User: A lone phenylalanine stands out among the alanines and glycines of a site on my target, a bacterial SRPBCC family protein. What does a nanobody need to fit there?

Target: MATIIRQTTIDVTPAEAWAALEDFGAVHRRLAAGFVATCTLDAPEVRAITFVNGAAARERLVGVDHDARRLAYSVIESGLGFSHHNAAAQVVEQGERTVFVWTTDLLPDDLADAVAGLMDAGLAAIKATLEHQQPAQ

Starting nanobody: QVQLVESGGGLVQAGGSLRLSCAASGSTSGFQIVGWYRQAPGKQRELVATIMGKSITNYADSVKGRFTISRDNAKNTVYLQMNSLKPEDTAVYYCRHQIFRDGNIYIYWGQGTQVTVSS

Co-folded model of the target and the binder:
């Protein structure tokens, strides 16, 4: 069984980070531009996404807690072969800093290294998107 | 500022092999997504292969099993090993670096290298 936790500081307010995170269908524009290439809603709770590396996934919204600034979702289709997947992203305050915390629980265990790498890339994109996305002109 | 120089293109017989190189110079620190793209005359530019971070790779279906993307961080160079080449692989091949640094996203393209596969 594998659990992966990654986090980064983000130089925006918790409210600004949460506003982007909770907009489930806008992940490719508001949260992780440059990592998620496209996003469409197949249903209010299911987003179909493509990543900039060409891979695709479908993700189901599992829960939203506005007080905790926490959104939980599960990958229900992908090329990776999960038998179990649940993830949560949470915006927390640590002192005067905003911290974006991302947790994934998955099976089988041998996918853990690949998923950790994807989460590291995603966090870099989330930080860039929320703080300032400045594509090369 | 980043400069990308592709090399290794040329003319090759069907079934042959080529290795493309994309050497990066300048400010390359940060998390990187590096890809090879190709464009045949009259066609849209298409993704061929990507490497994200150290080792996360993805390939277009048309090249899986024949092409391998890799990187040498010491030389700041990304490679595309192309085996079992087909006439359909004829195109200009471009490398693209996407760099995440200091809260910004930077995108750089090379000028391209011609690959021609004769039957």
């Amino acid at each position: 069984m594998a659990t992966i936790i990654r986090q980064t500081t983000i130089d925006v307010t918790p409210a600004e980070a949460w506003a982007a995170l909770e907009d489930f269908g806008a992940v490719h524009r508001r949260l992780a531009a440059g990592f998620v290439a496209t996003c469409t809603l197949d249903a209010p709770e299911v987003r179909a996404i493509t990543f900039v590396n060409g891979a695709a996934a479908r993700e189901r919204l599992v829960g939203v807690d506005h007080d905790a600034r926490r959104l939980a979702y599960s990958v229900i289709e992908s090329g990776l072969g999960f038998s179990h997947h649940n993830a949560a992203a949470q915006v927390v305050e640590q002192g005067e800093r905003t911290v974006f915390v991302w947790t994934t629980d998955l099976l089988p265990d041998d996918l853990a290294d690949a998923v950790a790498g994807l989460m590291d890339a995603g966090l870099a994109a989330i930080k860039a998107t929320l703080e300032h996305q400045q594509p090369a002109q | 500022q980043v400069q990308l120089v592709e090399s290794g293109g040329g003319l090759v017989q069907a079934g042959g092999s080529l290795r493309l190189s994309c050497a990066a110079s300048g400010s390359t620190s940060g998390f990187q997504i590096v890809g090879w793209y190709r464009q045949a005359p009259g066609k849209q530019r298409e993704l061929v292969a990507t490497i994200m971070g150290k080792s996360i790779t993805n390939y277009a279906d048309s090249v899986k099993g024949r092409f391998t993307i890799s990187r040498d961080n010491a030389k700041n160079t990304v490679y595309l090993q192309m085996n079992s080449l087909k006439p359909e692989d004829t195109a200009v091949y471009y490398c693209r670096h996407q760099i995440f640094r200091d809260g910004n996203i930077y995108i750089y393209w090379g000028q391209g290298t011609q690959v021609t596969v004769s039957s």

Advisor: The structures are computed, and the binding effects estimated from them have not been checked by experiment. Numbering runs sequentially along each chain rather than following an antibody scheme. Each round mutates the nanobody and is compared with the baseline, the best design so far.

User: What happens with Phe31→Leu + Gly103→Val + Tyr106→Phe?

Advisor: Phe31 in CDR1 rests on target Ala121. In CDR3, Gly103 grazes target Ala128, Glu131 and His132, and Tyr106 grazes target Ala136. The combination is expected to reduce affinity sharply. The variant cannot be placed reliably on the target, and this round alone cannot show which mutation is responsible.

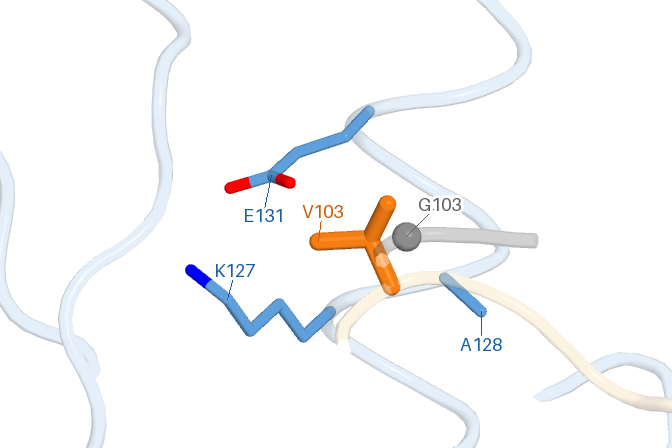
Gly103→Val near target Lys127, Ala128 and Glu131, with the old residue gray, the new one orange and the target's residues blue. Throughout, dashed lines are the polar contacts of just the one model drawn; the description keeps to bonds found in a majority of the models.

User: And Gly103→Phe alone?

Advisor: This replaces the same glycine, lightly touching target Ala128, Glu131 and His132. A large drop in affinity is predicted, again without a dependable bound structure. The loop may need glycine's backbone freedom, or lack room for a side chain.

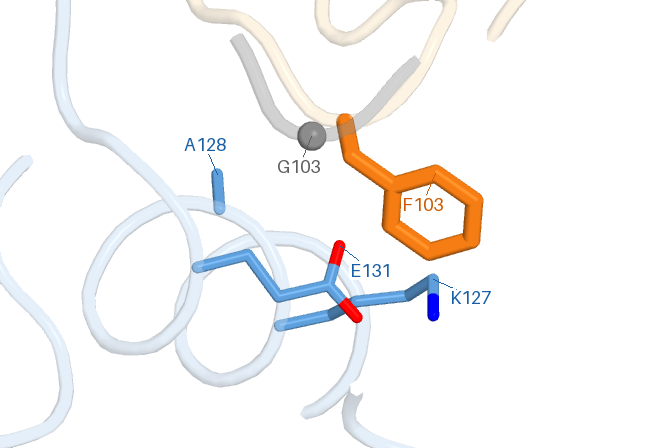
Gly103→Phe laid onto the earlier design's pose, beside target Lys127, Ala128 and Glu131.

User: What does Phe31→Arg do?

Advisor: It exchanges the ring on target Ala121 for a long, positive side chain. Predicted affinity is about unchanged, so the baseline stays. Arg31 lies against target Asp120 and Ala121, forming a salt bridge with the aspartate. Binder Asn58 gains contact with target Gly54, while binder Met52 leaves target Phe35 and Asn53. The gains and losses may cancel.

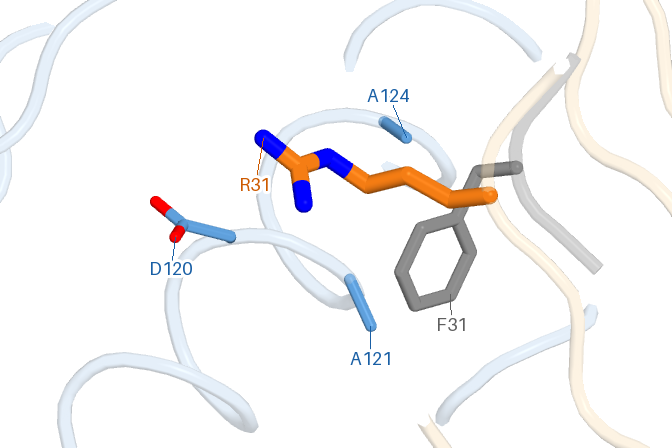
Phe31→Arg with target Asp120, Ala121 and Ala124.

User: How about Phe31→Val?

Advisor: Here the ring on target Ala121 gives way to a small, branched side chain. That is expected to enhance affinity, and it becomes the baseline. Val31 touches target Asp120 and Ala121, though binder Met52 again leaves target Phe35 and Asn53. A compact residue may sit more comfortably against this helix than phenylalanine or arginine.

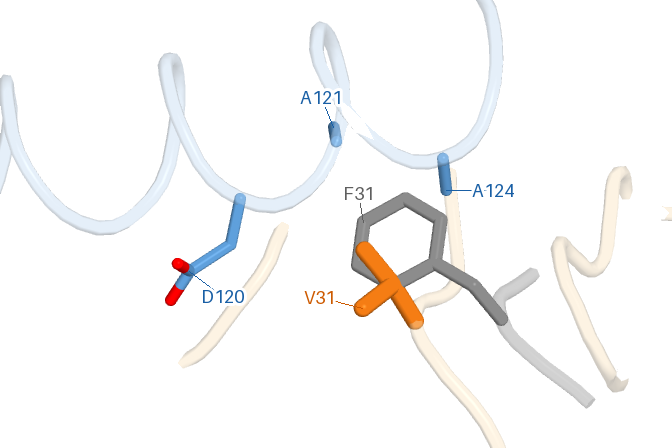
Phe31→Val with target Asp120, Ala121 and Ala124.

User: What about Tyr106→Asp?

Advisor: In this baseline, Tyr106 has no lasting contact with the target. The mutation is predicted to be neutral and is not kept. Asp106 also stays clear, so its charge probably has little to act on.

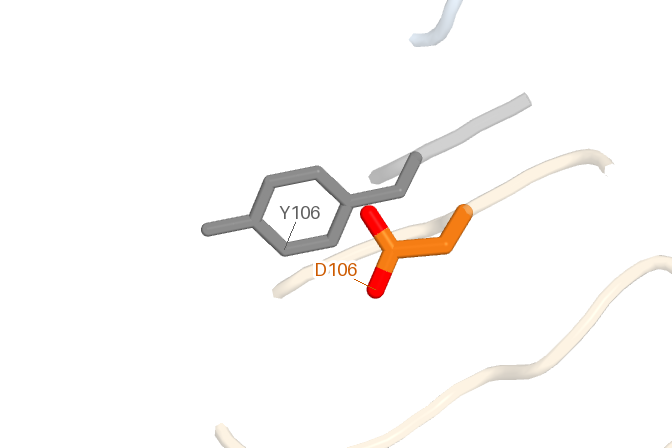
Tyr106→Asp, with no target residue near enough to draw.

User: How does Thr50→Phe + Gly103→Leu + Ile105→Tyr fare?

Advisor: Thr50 in CDR2 sits against target Asn53 and hydrogen-bonds to its backbone. Gly103 brushes target Lys127 and Ala128, while Ile105 in CDR3 covers target Ala125 and Ala128. Together the mutations are expected to reduce affinity greatly, and no trustworthy binding arrangement emerges. Losing the glycine is a plausible cause, but added bulk at the other positions could also matter.

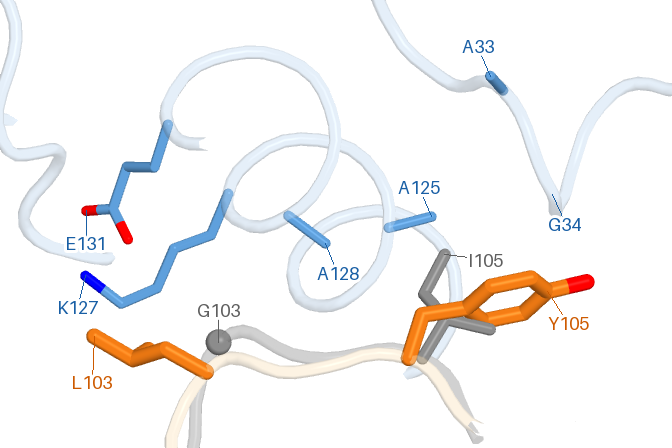
Ile105→Tyr + Gly103→Leu laid onto the earlier design's pose, with target Ala33, Gly34, Ala125, Lys127, Ala128 and Glu131.

User: And Asp102→Glu?

Advisor: Asp102 in CDR3 makes no consistent target contact. Computed affinity hardly moves, and the baseline stands. Glutamate carries the same charge farther out but still finds no regular partner.

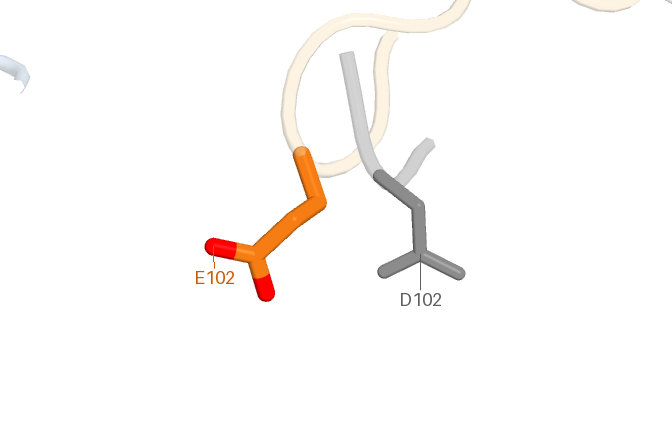
Asp102→Glu, with no target residue within drawing range.

User: What comes of Phe100→Leu?

Advisor: Phe100 in CDR3 lies on target Ala124 and Ala125. Leucine is expected to reduce affinity, so phenylalanine stays. Leu100 reaches the same alanines, so the contacts do not explain the loss. A broad ring may simply cover these small residues better.

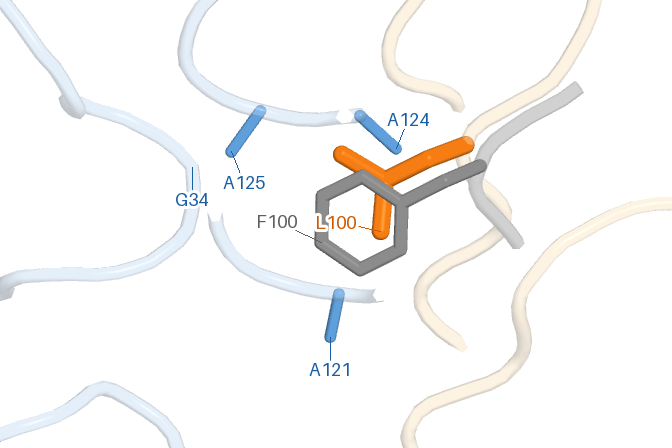
Phe100→Leu with target Gly34, Ala121, Ala124 and Ala125.

User: What about Gly103→Lys?

Advisor: The glycine only skims target Lys127 and Ala128. Predicted affinity falls steeply, and the mutation is dropped. Yet Lys103 forms a salt bridge with target Asp11, leans on target Glu131 and hydrogen-bonds through its backbone to target His132. These attractive contacts apparently cannot repay the loss of glycine, perhaps because the loop's shape depends on it.

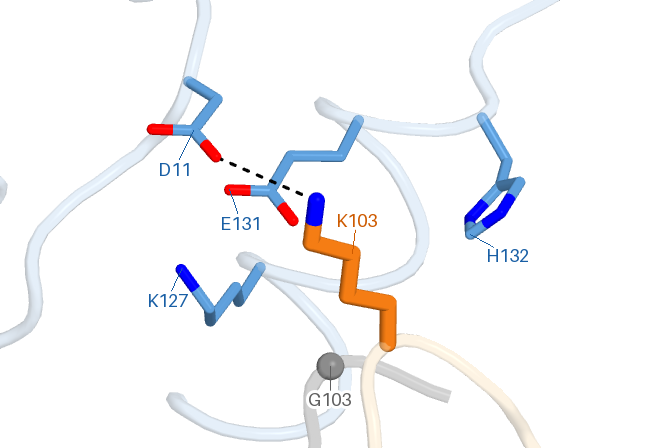
Gly103→Lys with target Asp11, Lys127, Glu131 and His132.

User: What does Ile56→Leu change?

Advisor: Ile56 in CDR2 meets the target helix at Ala114, Gly117 and Leu118. The swap is expected to enhance affinity and joins Val31 in the baseline. Leu56 keeps target Ala114 and Leu118 but not Gly117, and binder Ile105 loses target Ala128. Those losses do not explain a gain, though leucine's different branching may fit with less strain.

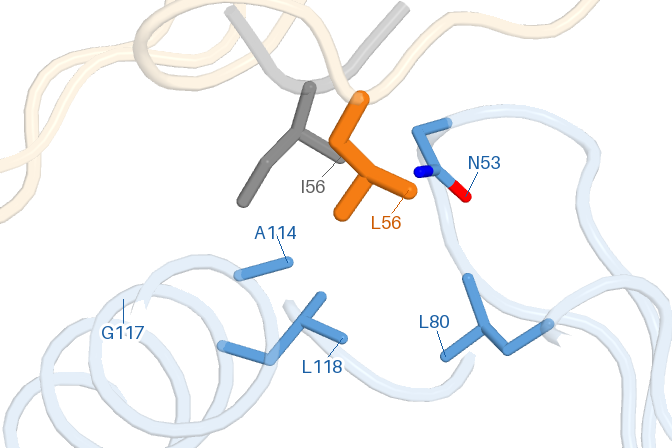
Ile56→Leu with target Asn53, Leu80, Ala114, Gly117 and Leu118.

User: And Tyr106→Phe by itself?

Advisor: Tyr106 still has no settled partner on the target. Removing its hydroxyl leaves expected affinity about level, so tyrosine remains. Phe106 is equally unengaged, which suggests that it is not the main problem in the first round.

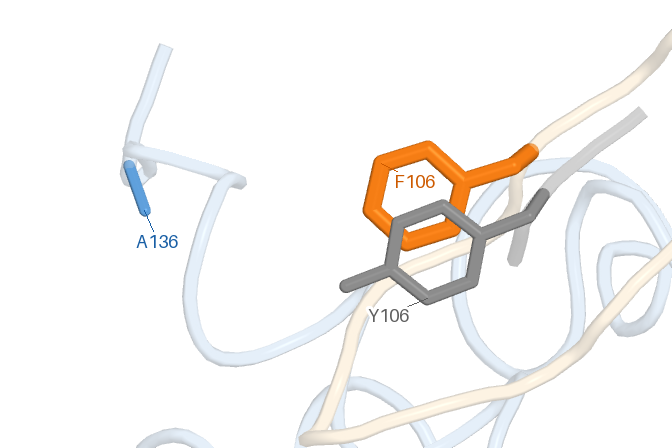
Tyr106→Phe near target Ala136.

User: How about Ile33→Phe?

Advisor: Ile33 in CDR1 touches target Asn53. Enhanced affinity is predicted, and the mutation is carried forward. Phe33 keeps that contact and extends to target Phe35, Val52 and Leu118. Binder Met52 picks up target Ala114, while binder Val31 lets go of target Asp120. The larger ring probably fills a hydrophobic space between the target's loops and helix.

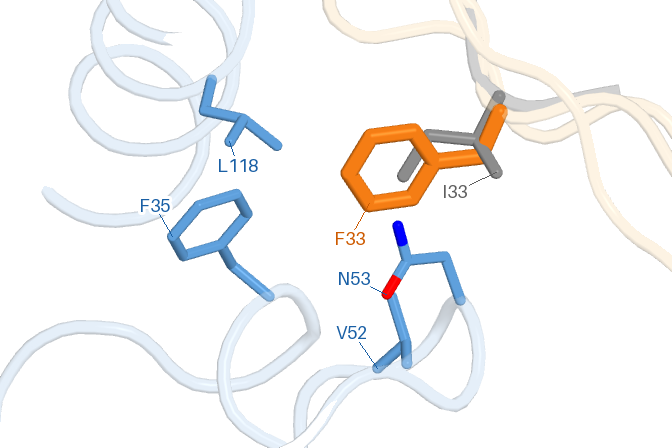
Ile33→Phe with target Phe35, Val52, Asn53 and Leu118.

User: What happens with Ile107→Val?

Advisor: Ile107 in CDR3 makes only glancing contact with target Gln137. No real change in affinity is expected, and isoleucine stays. The shorter valine has no persistent contact, but there seems to be little to lose in this baseline.

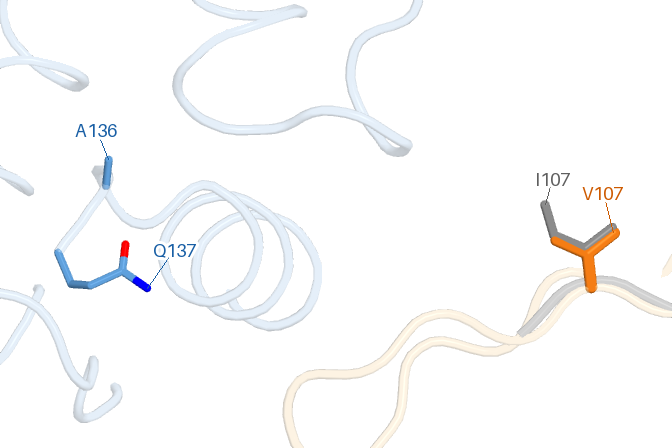
Ile107→Val near target Ala136 and Gln137.

User: And Phe100→Tyr?

Advisor: Phe100 now nestles against target Phe35, Ala121 and Ala124. Adding a hydroxyl is expected to reduce affinity, so the baseline holds. Tyr100 hydrogen-bonds to the backbone of target Gly34 and touches target Ala121, Ala124 and Ala125, but no longer Phe35. Binder Met52 also loses target Ala114. Taken with the leucine result, this suggests that the spot prefers a side chain that is both aromatic and nonpolar.

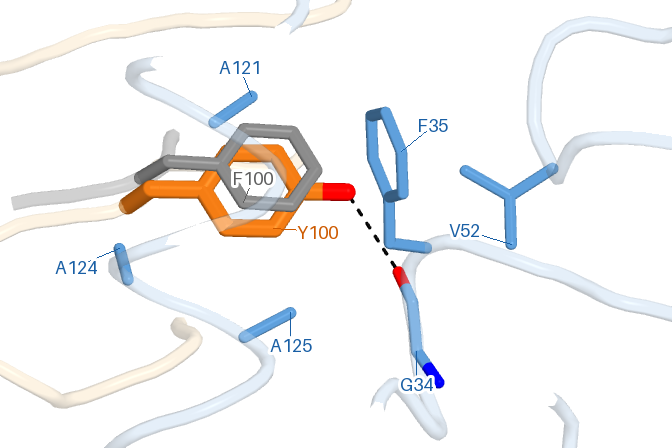
Phe100→Tyr with target Gly34, Phe35, Val52, Ala121, Ala124 and Ala125.

User: What does Thr50→Ser do?

Advisor: Thr50 still rests on target Asn53 and hydrogen-bonds to its backbone. Modeled affinity is greatly reduced, so threonine is retained. Ser50 preserves both interactions, but binder Phe33 loses target Phe35 and Leu118, and binder Met52 loses target Ala114. Threonine's methyl group may brace the neighboring side chains in their binding positions.

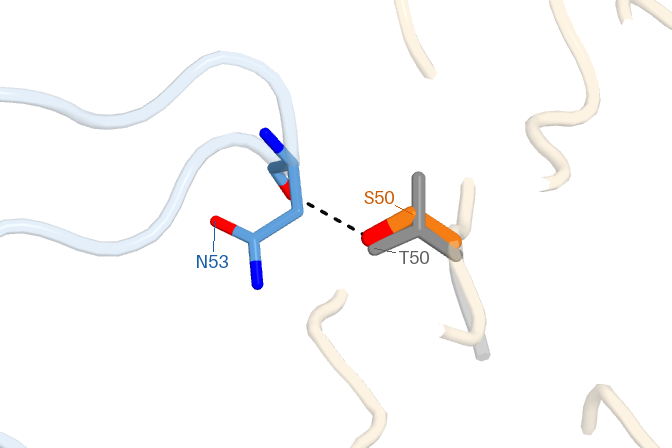
Thr50→Ser beside target Asn53.

User: What about Asn58→Phe + Asp102→Glu + Asn104→Ser?

Advisor: Asn58 in CDR2 hydrogen-bonds to the backbone of target Asn53 and Gly54 and sits against that glycine. In CDR3, Asp102 has no stable contact, and Asn104 grazes target Ala124 and Ala128. The set is expected to enhance affinity and becomes the baseline. Phe58 gives up the hydrogen bonds and lies over target Gly54 and Ala55. Glu102 just reaches target Lys127, and Ser104 brushes target Ala124 and Gln133. A ring covering small strand residues is a plausible source of the gain, especially as Asp102→Glu alone looks neutral on an earlier baseline, but no round isolates Phe58 or Ser104.

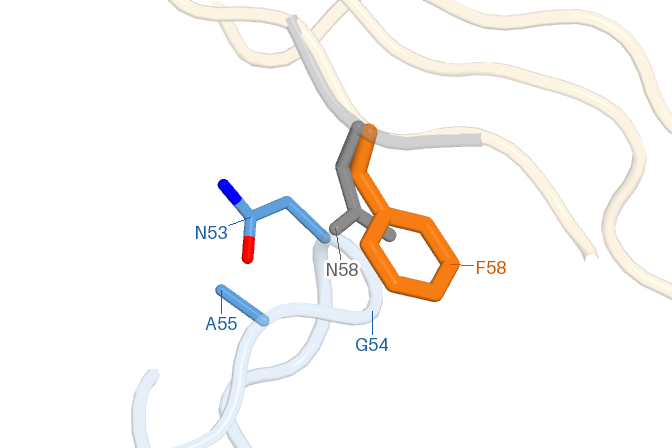
Asn58→Phe with target Asn53, Gly54 and Ala55.

User: Which design comes out best overall?

Advisor: The one carrying Phe31→Val + Ile33→Phe + Ile56→Leu + Asn58→Phe + Asp102→Glu + Asn104→Ser. These mutations are expected to enhance affinity greatly over the start, and the interface is predicted with confidence.

Final nanobody: QVQLVESGGGLVQAGGSLRLSCAASGSTSGVQFVGWYRQAPGKQRELVATIMGKSLTFYADSVKGRFTISRDNAKNTVYLQMNSLKPEDTAVYYCRHQIFREGSIYIYWGQGTQVTVSS

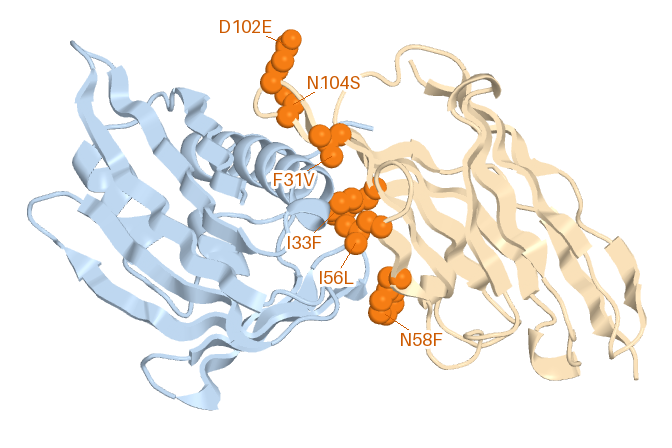
The whole final complex, with the target pale blue, the nanobody pale orange and side chains that differ from the start as orange spheres.

User: So what does this target want from a binder?

Advisor: The predictions favor well-fitted nonpolar side chains around target Phe35 and the adjacent helix. Binder positions 33 and 100 do best with phenylalanine, each reaching that target ring. Along the helix, the binder's compact Val31 meets target Ala121, while its Met52 and Leu56 cover target Leu118. Binder Phe58 lies over target Gly54 and Ala55, though its benefit is predicted only in combination.

The final design's hydrogen bonds go to the target's backbone: binder Thr50 to target Asn53, binder Gln98 to target Gly34, and the backbones of binder Ile105 and Ile107 to target Ala136. Those isoleucines also rest on target Pro135, and binder Tyr106 on target Ala136, although positions 106 and 107 tolerate changes on earlier baselines.

On the binder, the predictions favor keeping Gly103 and Thr50, and avoiding leucine or tyrosine at position 100. They also caution against judging a mutation by a new salt bridge or hydrogen bond, since shape and loop geometry appear to matter more here.